The target is a halobacterial output domain-containing protein from Natronoarchaeum: MTGTTHGGHDRQQRIKREWDETTPPSTALVRAVANARGVEPTDLRPLYEVVDAEALDSLVRERDVTMTVEYHDFLATIHGDGRIELVDCEDES

The starting binder is a nanobody, numbered sequentially along its chain: QVQLAETGGGLVQPGGARTLSCAASESIFAFSAMGWYRQAPGKPRELVAEITGSGRTNYGDSLKGRFTISRDNAANTVNLQMNNLAPEDTALYYCNARLTFRRVSIHYWGQGTQVTVSS

Folding the sequences together gives this model.
């Protein structure tokens, strides 16, 4: 692998179009955080310990709502247009 | 079901004044910090003013004391008084309700009301 060998590239902010009709917000959030940490999604604490996944998926689909969730030392902002922003809590620490 | 209704936008001359009002449902208003943000074309959305349920206020840095936020708990409205308006205040002004619960914050946004400052 195939594996692309990662580098220590996880910097401040990652903004991508991450969720859509086939990838719900909760799934996209977990994937984005796992990718930023260089781990598999199953290596993370379950998202339900932080937020109700069904509520997240339902509320953020409207463009008039944004949600911010603290998860695995990231402050994640989930937008109704499909974007997820990850910011390290307190930056470079 | 959650709706924020902004009123008070429009065309205003430089140096003029205008009051924006936002009506919210009782349930949202009672549990939210209420506020106003604005967005000019090509610029990011920025905080204008926020007022908590306890009455604490927070203002964006660029306003230089020209704007005042207040809340009317009987009417479930939040008002933004804007004085000495200038062309750089031209923007779409959004009402915002922010609920915070543990490690989660939810922002509800209004549709926005346009304020245009020009002669």
């Amino acid at each position: 692998m195939t594996g692309t060998t990662h580098g220590g590239h996880d910097r401040q902010q990652r903004i991508k179009r991450e969720w859509d009709e086939t990838t719900p917000p909760s799934t996209a959030l977990v994937r984005a955080v796992a990718n930023a940490r260089g781990v598999e999604p199953t290596d993370l604490r379950p998202l339900y310990e932080v937020v109700d996944a069904e509520a997240l998926d339902s509320l953020v689909r409207e463009r008039d709502v944004t949600m911010t969730v603290e998860y695995h030392d990231f402050l994640a902002t989930i937008h109704g247009d499909g974007r997820i922003e990850l910011v390290d809590c307190e930056d470079e620490s | 079901q959650v709706q924020l209704a902004e009123t008070g936008g429009g065309l205003v001359q430089p140096g003029g004044a205008r009051t924006l009002s936002c009506a919210a449902s009782e349930s949202i208003f009672a549990f939210s910090a209420m506020g106003w943000y604005r967005q000019a074309p090509g610029k990011p959305r920025e905080l204008v003013a926020e007022i908590t349920g306890s009455g604490r206020t927070n203002y964006g840095d660029s306003l230089k004391g020209r704007f005042t936020i207040s809340r009317d708990n009987a009417a479930n409205t939040v008002n933004l008084q804007m004085n000495n308006l200038a062309p750089e205040d031209t923007a779409l002004y959004y009402c915002n309700a922010r609920l915070t619960f543990r490690r989660v914050s939810i922002h509800y946004w209004g549709q926005g009301t346009q304020v245009t400052v020009s002669s």

Nothing here is measured: all structures and effects on binding are computed predictions.

Trial 1. Is the binder variant S105N+I106Q predicted to be affinity-enhancing, affinity-reducing or neutral toward the target?

Prediction: Affinity-reducing. In the binder's CDR3 loop, Ser105 forms a backbone hydrogen bond with target Thr68, and Ile106 rests against target Met67. The variant docks differently: Asn105 only grazes target Thr68 and Val69, while Gln106 lies against target Val51, Asp52, Met67 and Val69 and hydrogen-bonds to the Asp52 backbone. The lost backbone pairing may be the cost, but neither edit is isolated. The starting design stays.

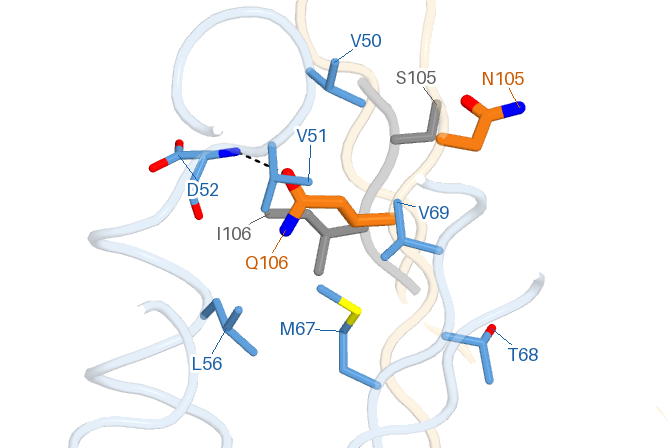
S105N+I106Q, with the old binder laid onto the new pose, old side chains in gray, new ones in orange, and target residues including Val51, Asp52, Met67 and Thr68 in blue. Here and below, any dashes link polar atoms that lie close in one sampled model; the text follows the consensus of the predictions, so the two can differ.

Trial 2. Is the target expected to be bound less tightly after V104F+H107W?

Prediction: No, more tightly. Binder Val104 touches target Val51 and Val69, and the larger Phe104 also reaches Met67. Binder Trp107 keeps the histidine's backbone bond to target Thr66, while adding packing against Thr66 and Thr68 and a hydrogen bond to Thr68. Either larger ring could help by covering more surface. Both edits are carried forward.

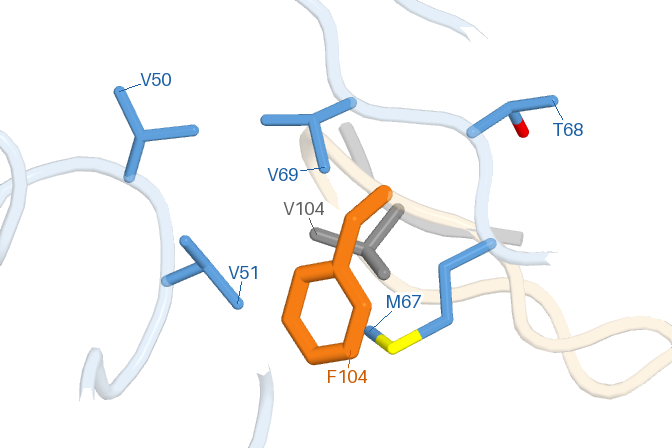
V104F beside target Val50, Val51, Met67, Thr68 and Val69.

Trial 3. Which direction does predicted binding move with R103H+W107L?

Prediction: Nowhere; it stays about flat. Binder His103 retains the arginine's contact with target Val50 and backbone bond to Glu70, but loses its salt bridge to Glu70. Binder Leu107 holds on to target Thr66 and lets go of Thr68, while binder Ile106 picks up target Leu59. These changes may be minor or may cancel. Neither edit is kept.

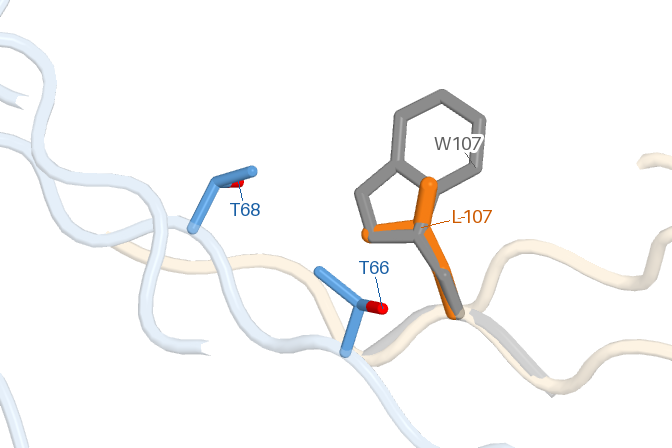
W107L beside target Thr66 and Thr68.

Trial 4. Compared with the best design so far, does I106V improve predicted binding?

Prediction: No, binding is on a par. Isoleucine and valine both sit against target Met67, suggesting that the smaller branched side chain is enough for this contact. The binder keeps Ile106.

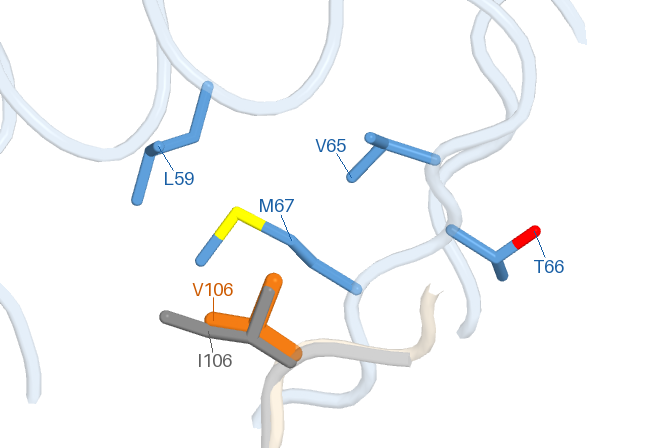
I106V beside target Leu59, Val65, Thr66 and Met67.

Trial 5. Does F104I enhance, reduce or preserve computed affinity?

Prediction: It reduces it greatly. Binder Phe104 spans target Val51, Met67 and Val69, whereas Ile104 reaches only Val51. Binder Arg103 also loses contact with target Val50, and binder Trp107 loses its hydrogen bond to target Thr68. The broad ring probably covers this hydrophobic patch and steadies its neighbours. Phe104 stays.

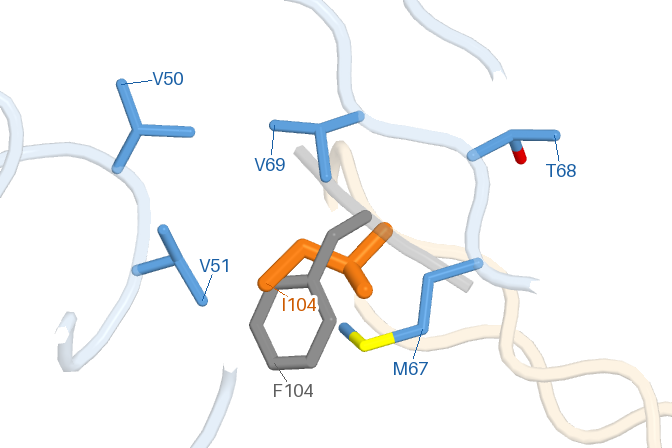
F104I with target Val50, Val51, Met67, Thr68 and Val69.

Trial 6. Is the target expected to be held less tightly after R103Y?

Prediction: No, more tightly. Binder Tyr103 preserves the contact with target Val50 and the backbone bond to Glu70, giving up the salt bridge. An aromatic ring may suit the nonpolar Val50 better than a flexible, charged arginine, although no new contact accounts for the gain. R103Y is carried forward.

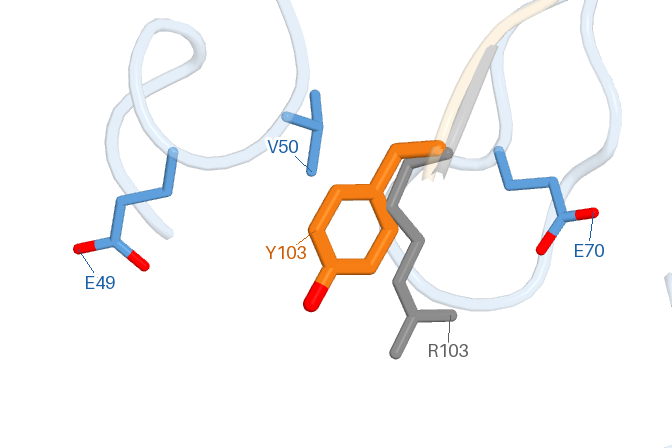
R103Y beside target Glu49, Val50 and Glu70.

Trial 7. Which way does modelled binding move with A30S?

Prediction: It stays roughly level. Binder position 30 lies in CDR1, where neither alanine nor serine makes lasting contact with the target. Ala30 is retained.

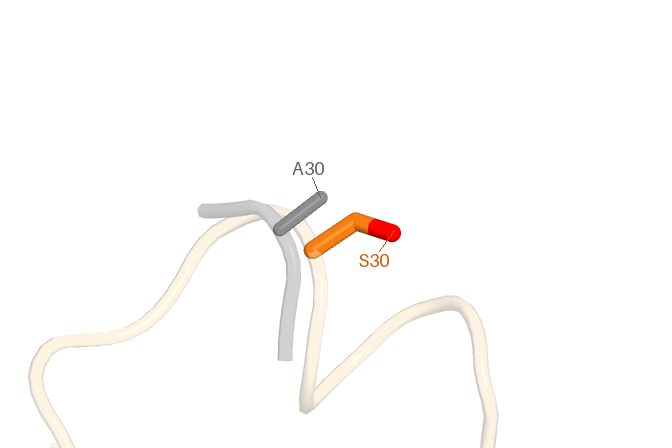
A30S, with no target residue near enough to draw.

Trial 8. Does the S105L version have better predicted binding than the best design so far?

Prediction: No, binding declines sharply. Binder Ser105 pairs its backbone with target Thr68, but with leucine there the binder cannot be placed reliably. A bulkier side chain may obstruct the close approach of the backbones, though there is no dependable structure to confirm this. Ser105 stays.

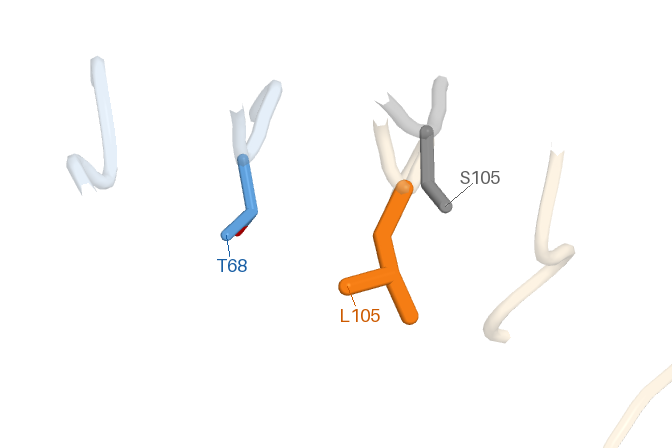
S105L beside target Thr68.

Trial 9. Is F29L predicted to be affinity-enhancing, affinity-reducing or neutral?

Prediction: Affinity-enhancing. Neither phenylalanine nor leucine at this binder CDR1 position touches the target consistently, so the contacts do not explain the gain. An indirect effect on loop shape is possible. F29L is carried forward.

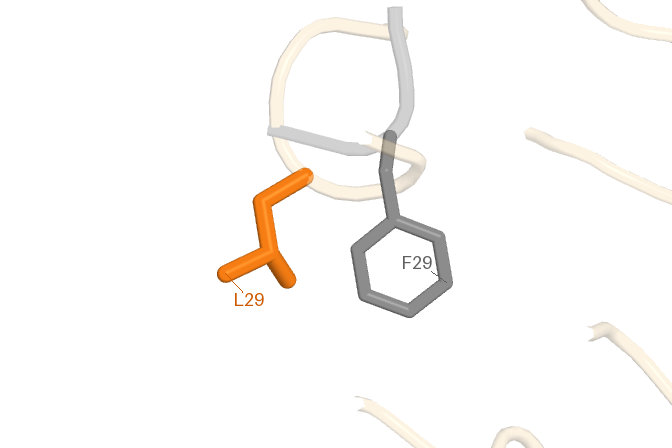
F29L, with no target residue close enough to show.

Trial 10. Will the target be bound less tightly in the model after M34I+T52G?

Prediction: No, about equally tightly. Binder positions 34 in CDR1 and 52 in CDR2 have no stable contact with the target before or after, which is consistent with the lack of effect. Neither edit is kept.

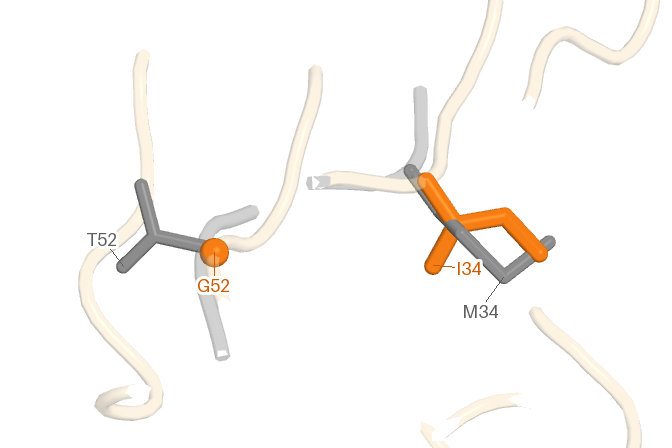
M34I+T52G, with no target residue within drawing range.

Trial 11. Which direction does computed binding take with Y103L+S105F?

Prediction: Steeply downward. Beforehand, binder Tyr103 engages target Val50 and Glu70, and binder Ser105 pairs with target Thr68. The variant has no trustworthy docked arrangement. Bulk at position 105 is a plausible cause, given S105L, but removing the tyrosine may contribute. Both edits are dropped.

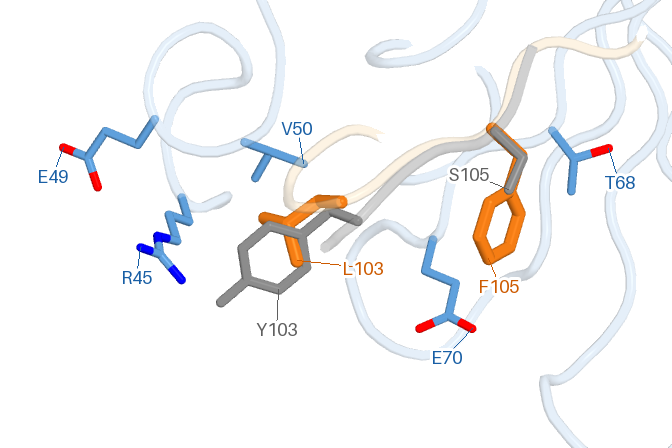
Y103L+S105F with target Arg45, Glu49, Val50, Thr68 and Glu70.

Trial 12. Against the best design so far, does I106L improve predicted binding?

Prediction: No, binding declines. Binder Leu106 keeps the contact with target Met67 and adds Leu59. However, binder Trp107 no longer rests on target Met67, nor binder Trp109 on target Asp64. Leucine branches farther from the backbone than isoleucine or valine, which may shift the neighbouring residues. Ile106 stays.

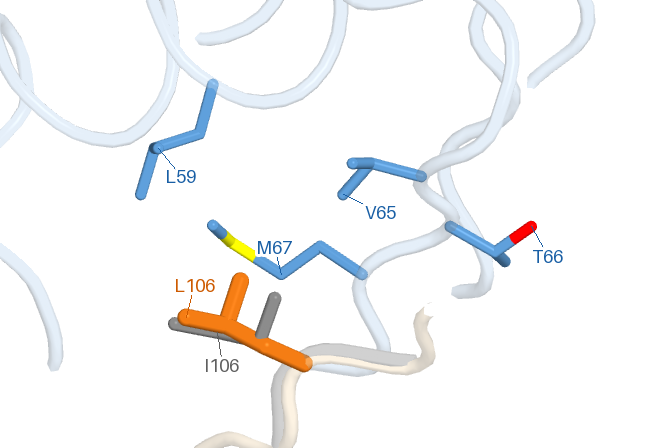
I106L beside target Leu59, Val65, Thr66 and Met67.

Trial 13. Does Y103G+S105R enhance, reduce or preserve modelled affinity?

Prediction: It reduces it greatly. Glycine removes the binder ring that lies against target Val50, and arginine puts a long, charged side chain where serine pairs with target Thr68. The resulting placement is too uncertain to assign contacts. Lost packing, added flexibility or crowding could each be responsible. Neither edit is kept.

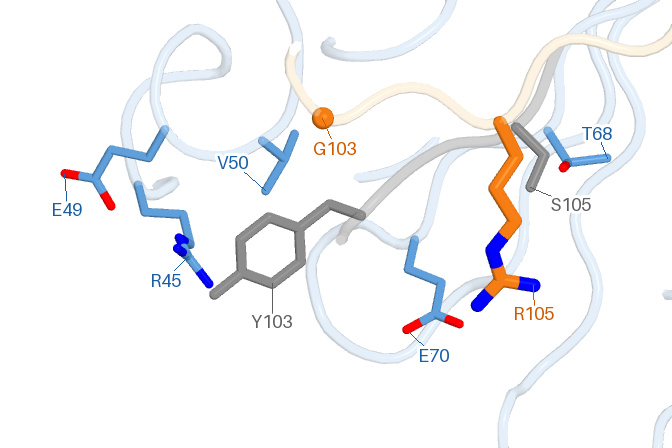
Y103G+S105R laid onto the earlier design's pose, with target Arg45, Glu49, Val50, Thr68 and Glu70.

Trial 14. With Tyr103 and Leu29 now in the binder, is the target expected to be bound less tightly after I106V?

Prediction: No, about equally tightly. Valine again maintains the contact with target Met67. Set beside I106L, this suggests that branching next to the backbone matters more here than size. Ile106 is retained.

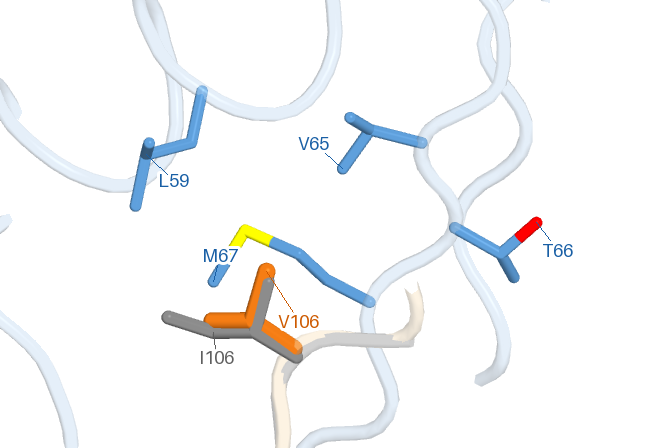
I106V with target Leu59, Val65, Thr66 and Met67.

Trial 15. Which direction does predicted binding move with A30S, now that its binder neighbour is Leu29?

Prediction: Nowhere; it stays about flat. Neither residue forms a persistent target contact, so the added hydroxyl seems to offer the interface nothing. Ala30 stays.

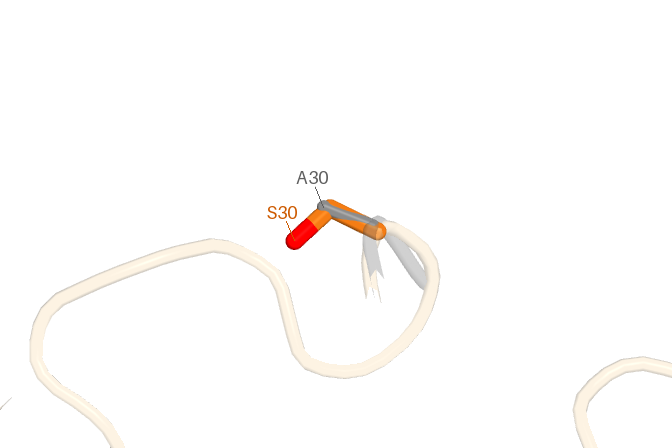
A30S, with no target residue close enough to appear.

Trial 16. Does Y103N+F104I improve computed binding over the best design so far?

Prediction: No, binding declines sharply. Binder Asn103 keeps the backbone pairing with target Glu70 and adds packing and hydrogen bonding there, but leaves Val50. Binder Ile104 touches target Val51 and Val69 without reaching Met67. Binder Trp107 also loses target Met67 and its hydrogen bond to Thr68. The new polar contact apparently cannot offset these losses. F104I was costly alone, so the asparagine's share is unclear. Both edits are dropped.

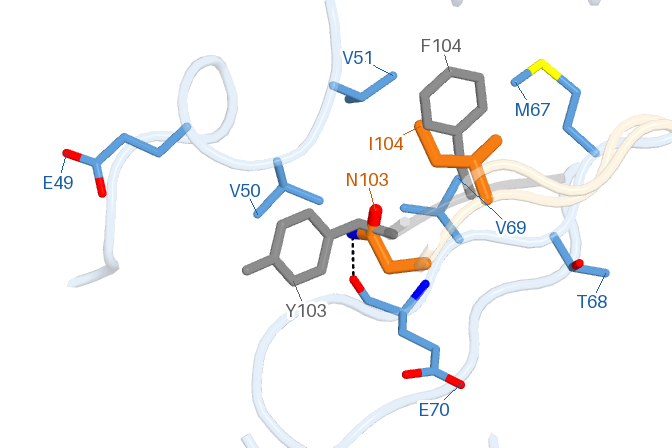
Y103N+F104I with target residues including Val50, Val51, Met67, Val69 and Glu70.

Trial 17. Is F104L predicted to be affinity-enhancing, affinity-reducing or neutral?

Prediction: Affinity-reducing. Binder Leu104 retains target Met67 but loses Val51 and Val69. Like isoleucine, it covers only part of the patch, suggesting that the ring's breadth matters as well as its hydrophobicity. Phe104 stays.

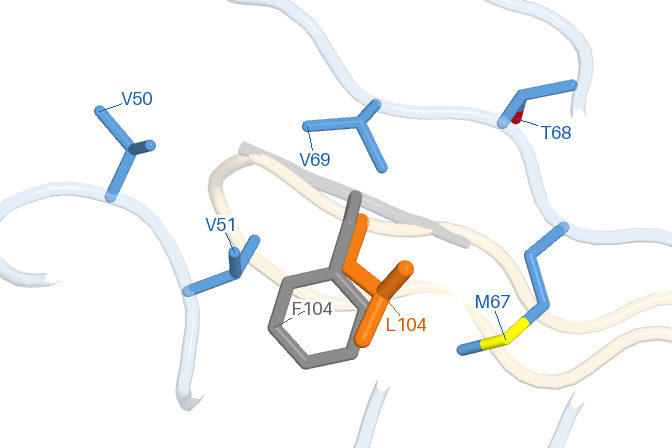
F104L beside target Val50, Val51, Met67, Thr68 and Val69.

Trial 18. Is the target expected to be bound less tightly after T100S?

Prediction: No, about equally tightly. Although binder position 100 belongs to CDR3, neither threonine nor serine stays in touch with the target, so the methyl group appears dispensable. Thr100 is retained.

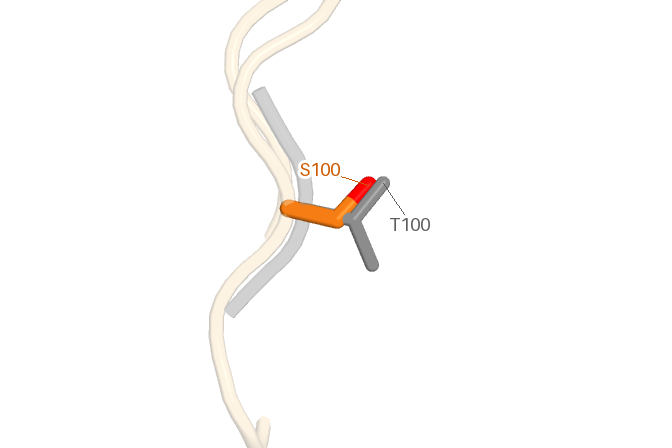
T100S, with no target residue near enough to draw.

The best design overall carries F29L+R103Y+V104F+H107W and is predicted to bind far better than the start, with a confidently modelled interface: QVQLAETGGGLVQPGGARTLSCAASESILAFSAMGWYRQAPGKPRELVAEITGSGRTNYGDSLKGRFTISRDNAANTVNLQMNNLAPEDTALYYCNARLTFRYFSIWYWGQGTQVTVSS

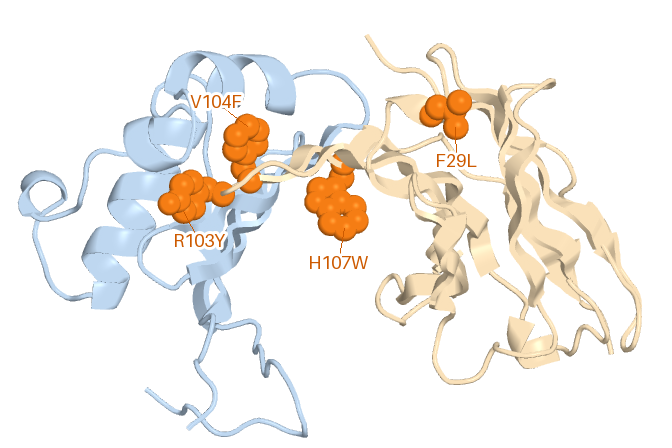
The final complex, with the target in pale blue, the binder in pale orange and side chains that differ from the start as orange spheres.

The predictions favor a binder whose CDR3 runs alongside a target strand, with binder residues 103, 105 and 107 pairing backbone to backbone with target Glu70, Thr68 and Thr66. Binder Tyr108 rests on target Val65. In the binder's framework, Trp109 extends the pairing to target Asp64 and hydrogen-bonds to target Thr66, while Gln111 hydrogen-bonds to target Asp64. Alternatives at binder positions 108, 109 and 111 are untested.

Among binder side chains, the predictions favor phenylalanine at 104 to span target Val51, Met67 and Val69, tyrosine at 103 against target Val50, a small serine at 105, and isoleucine or valine at 106 against target Met67. Tryptophan at 107 covers target Thr66, Met67 and Thr68, though its own contribution is never isolated, and leucine at 29 is favored without an evident contact. The changes to avoid are bulky residues at 105, aliphatic replacements for the ring at 104, and leucine at 106.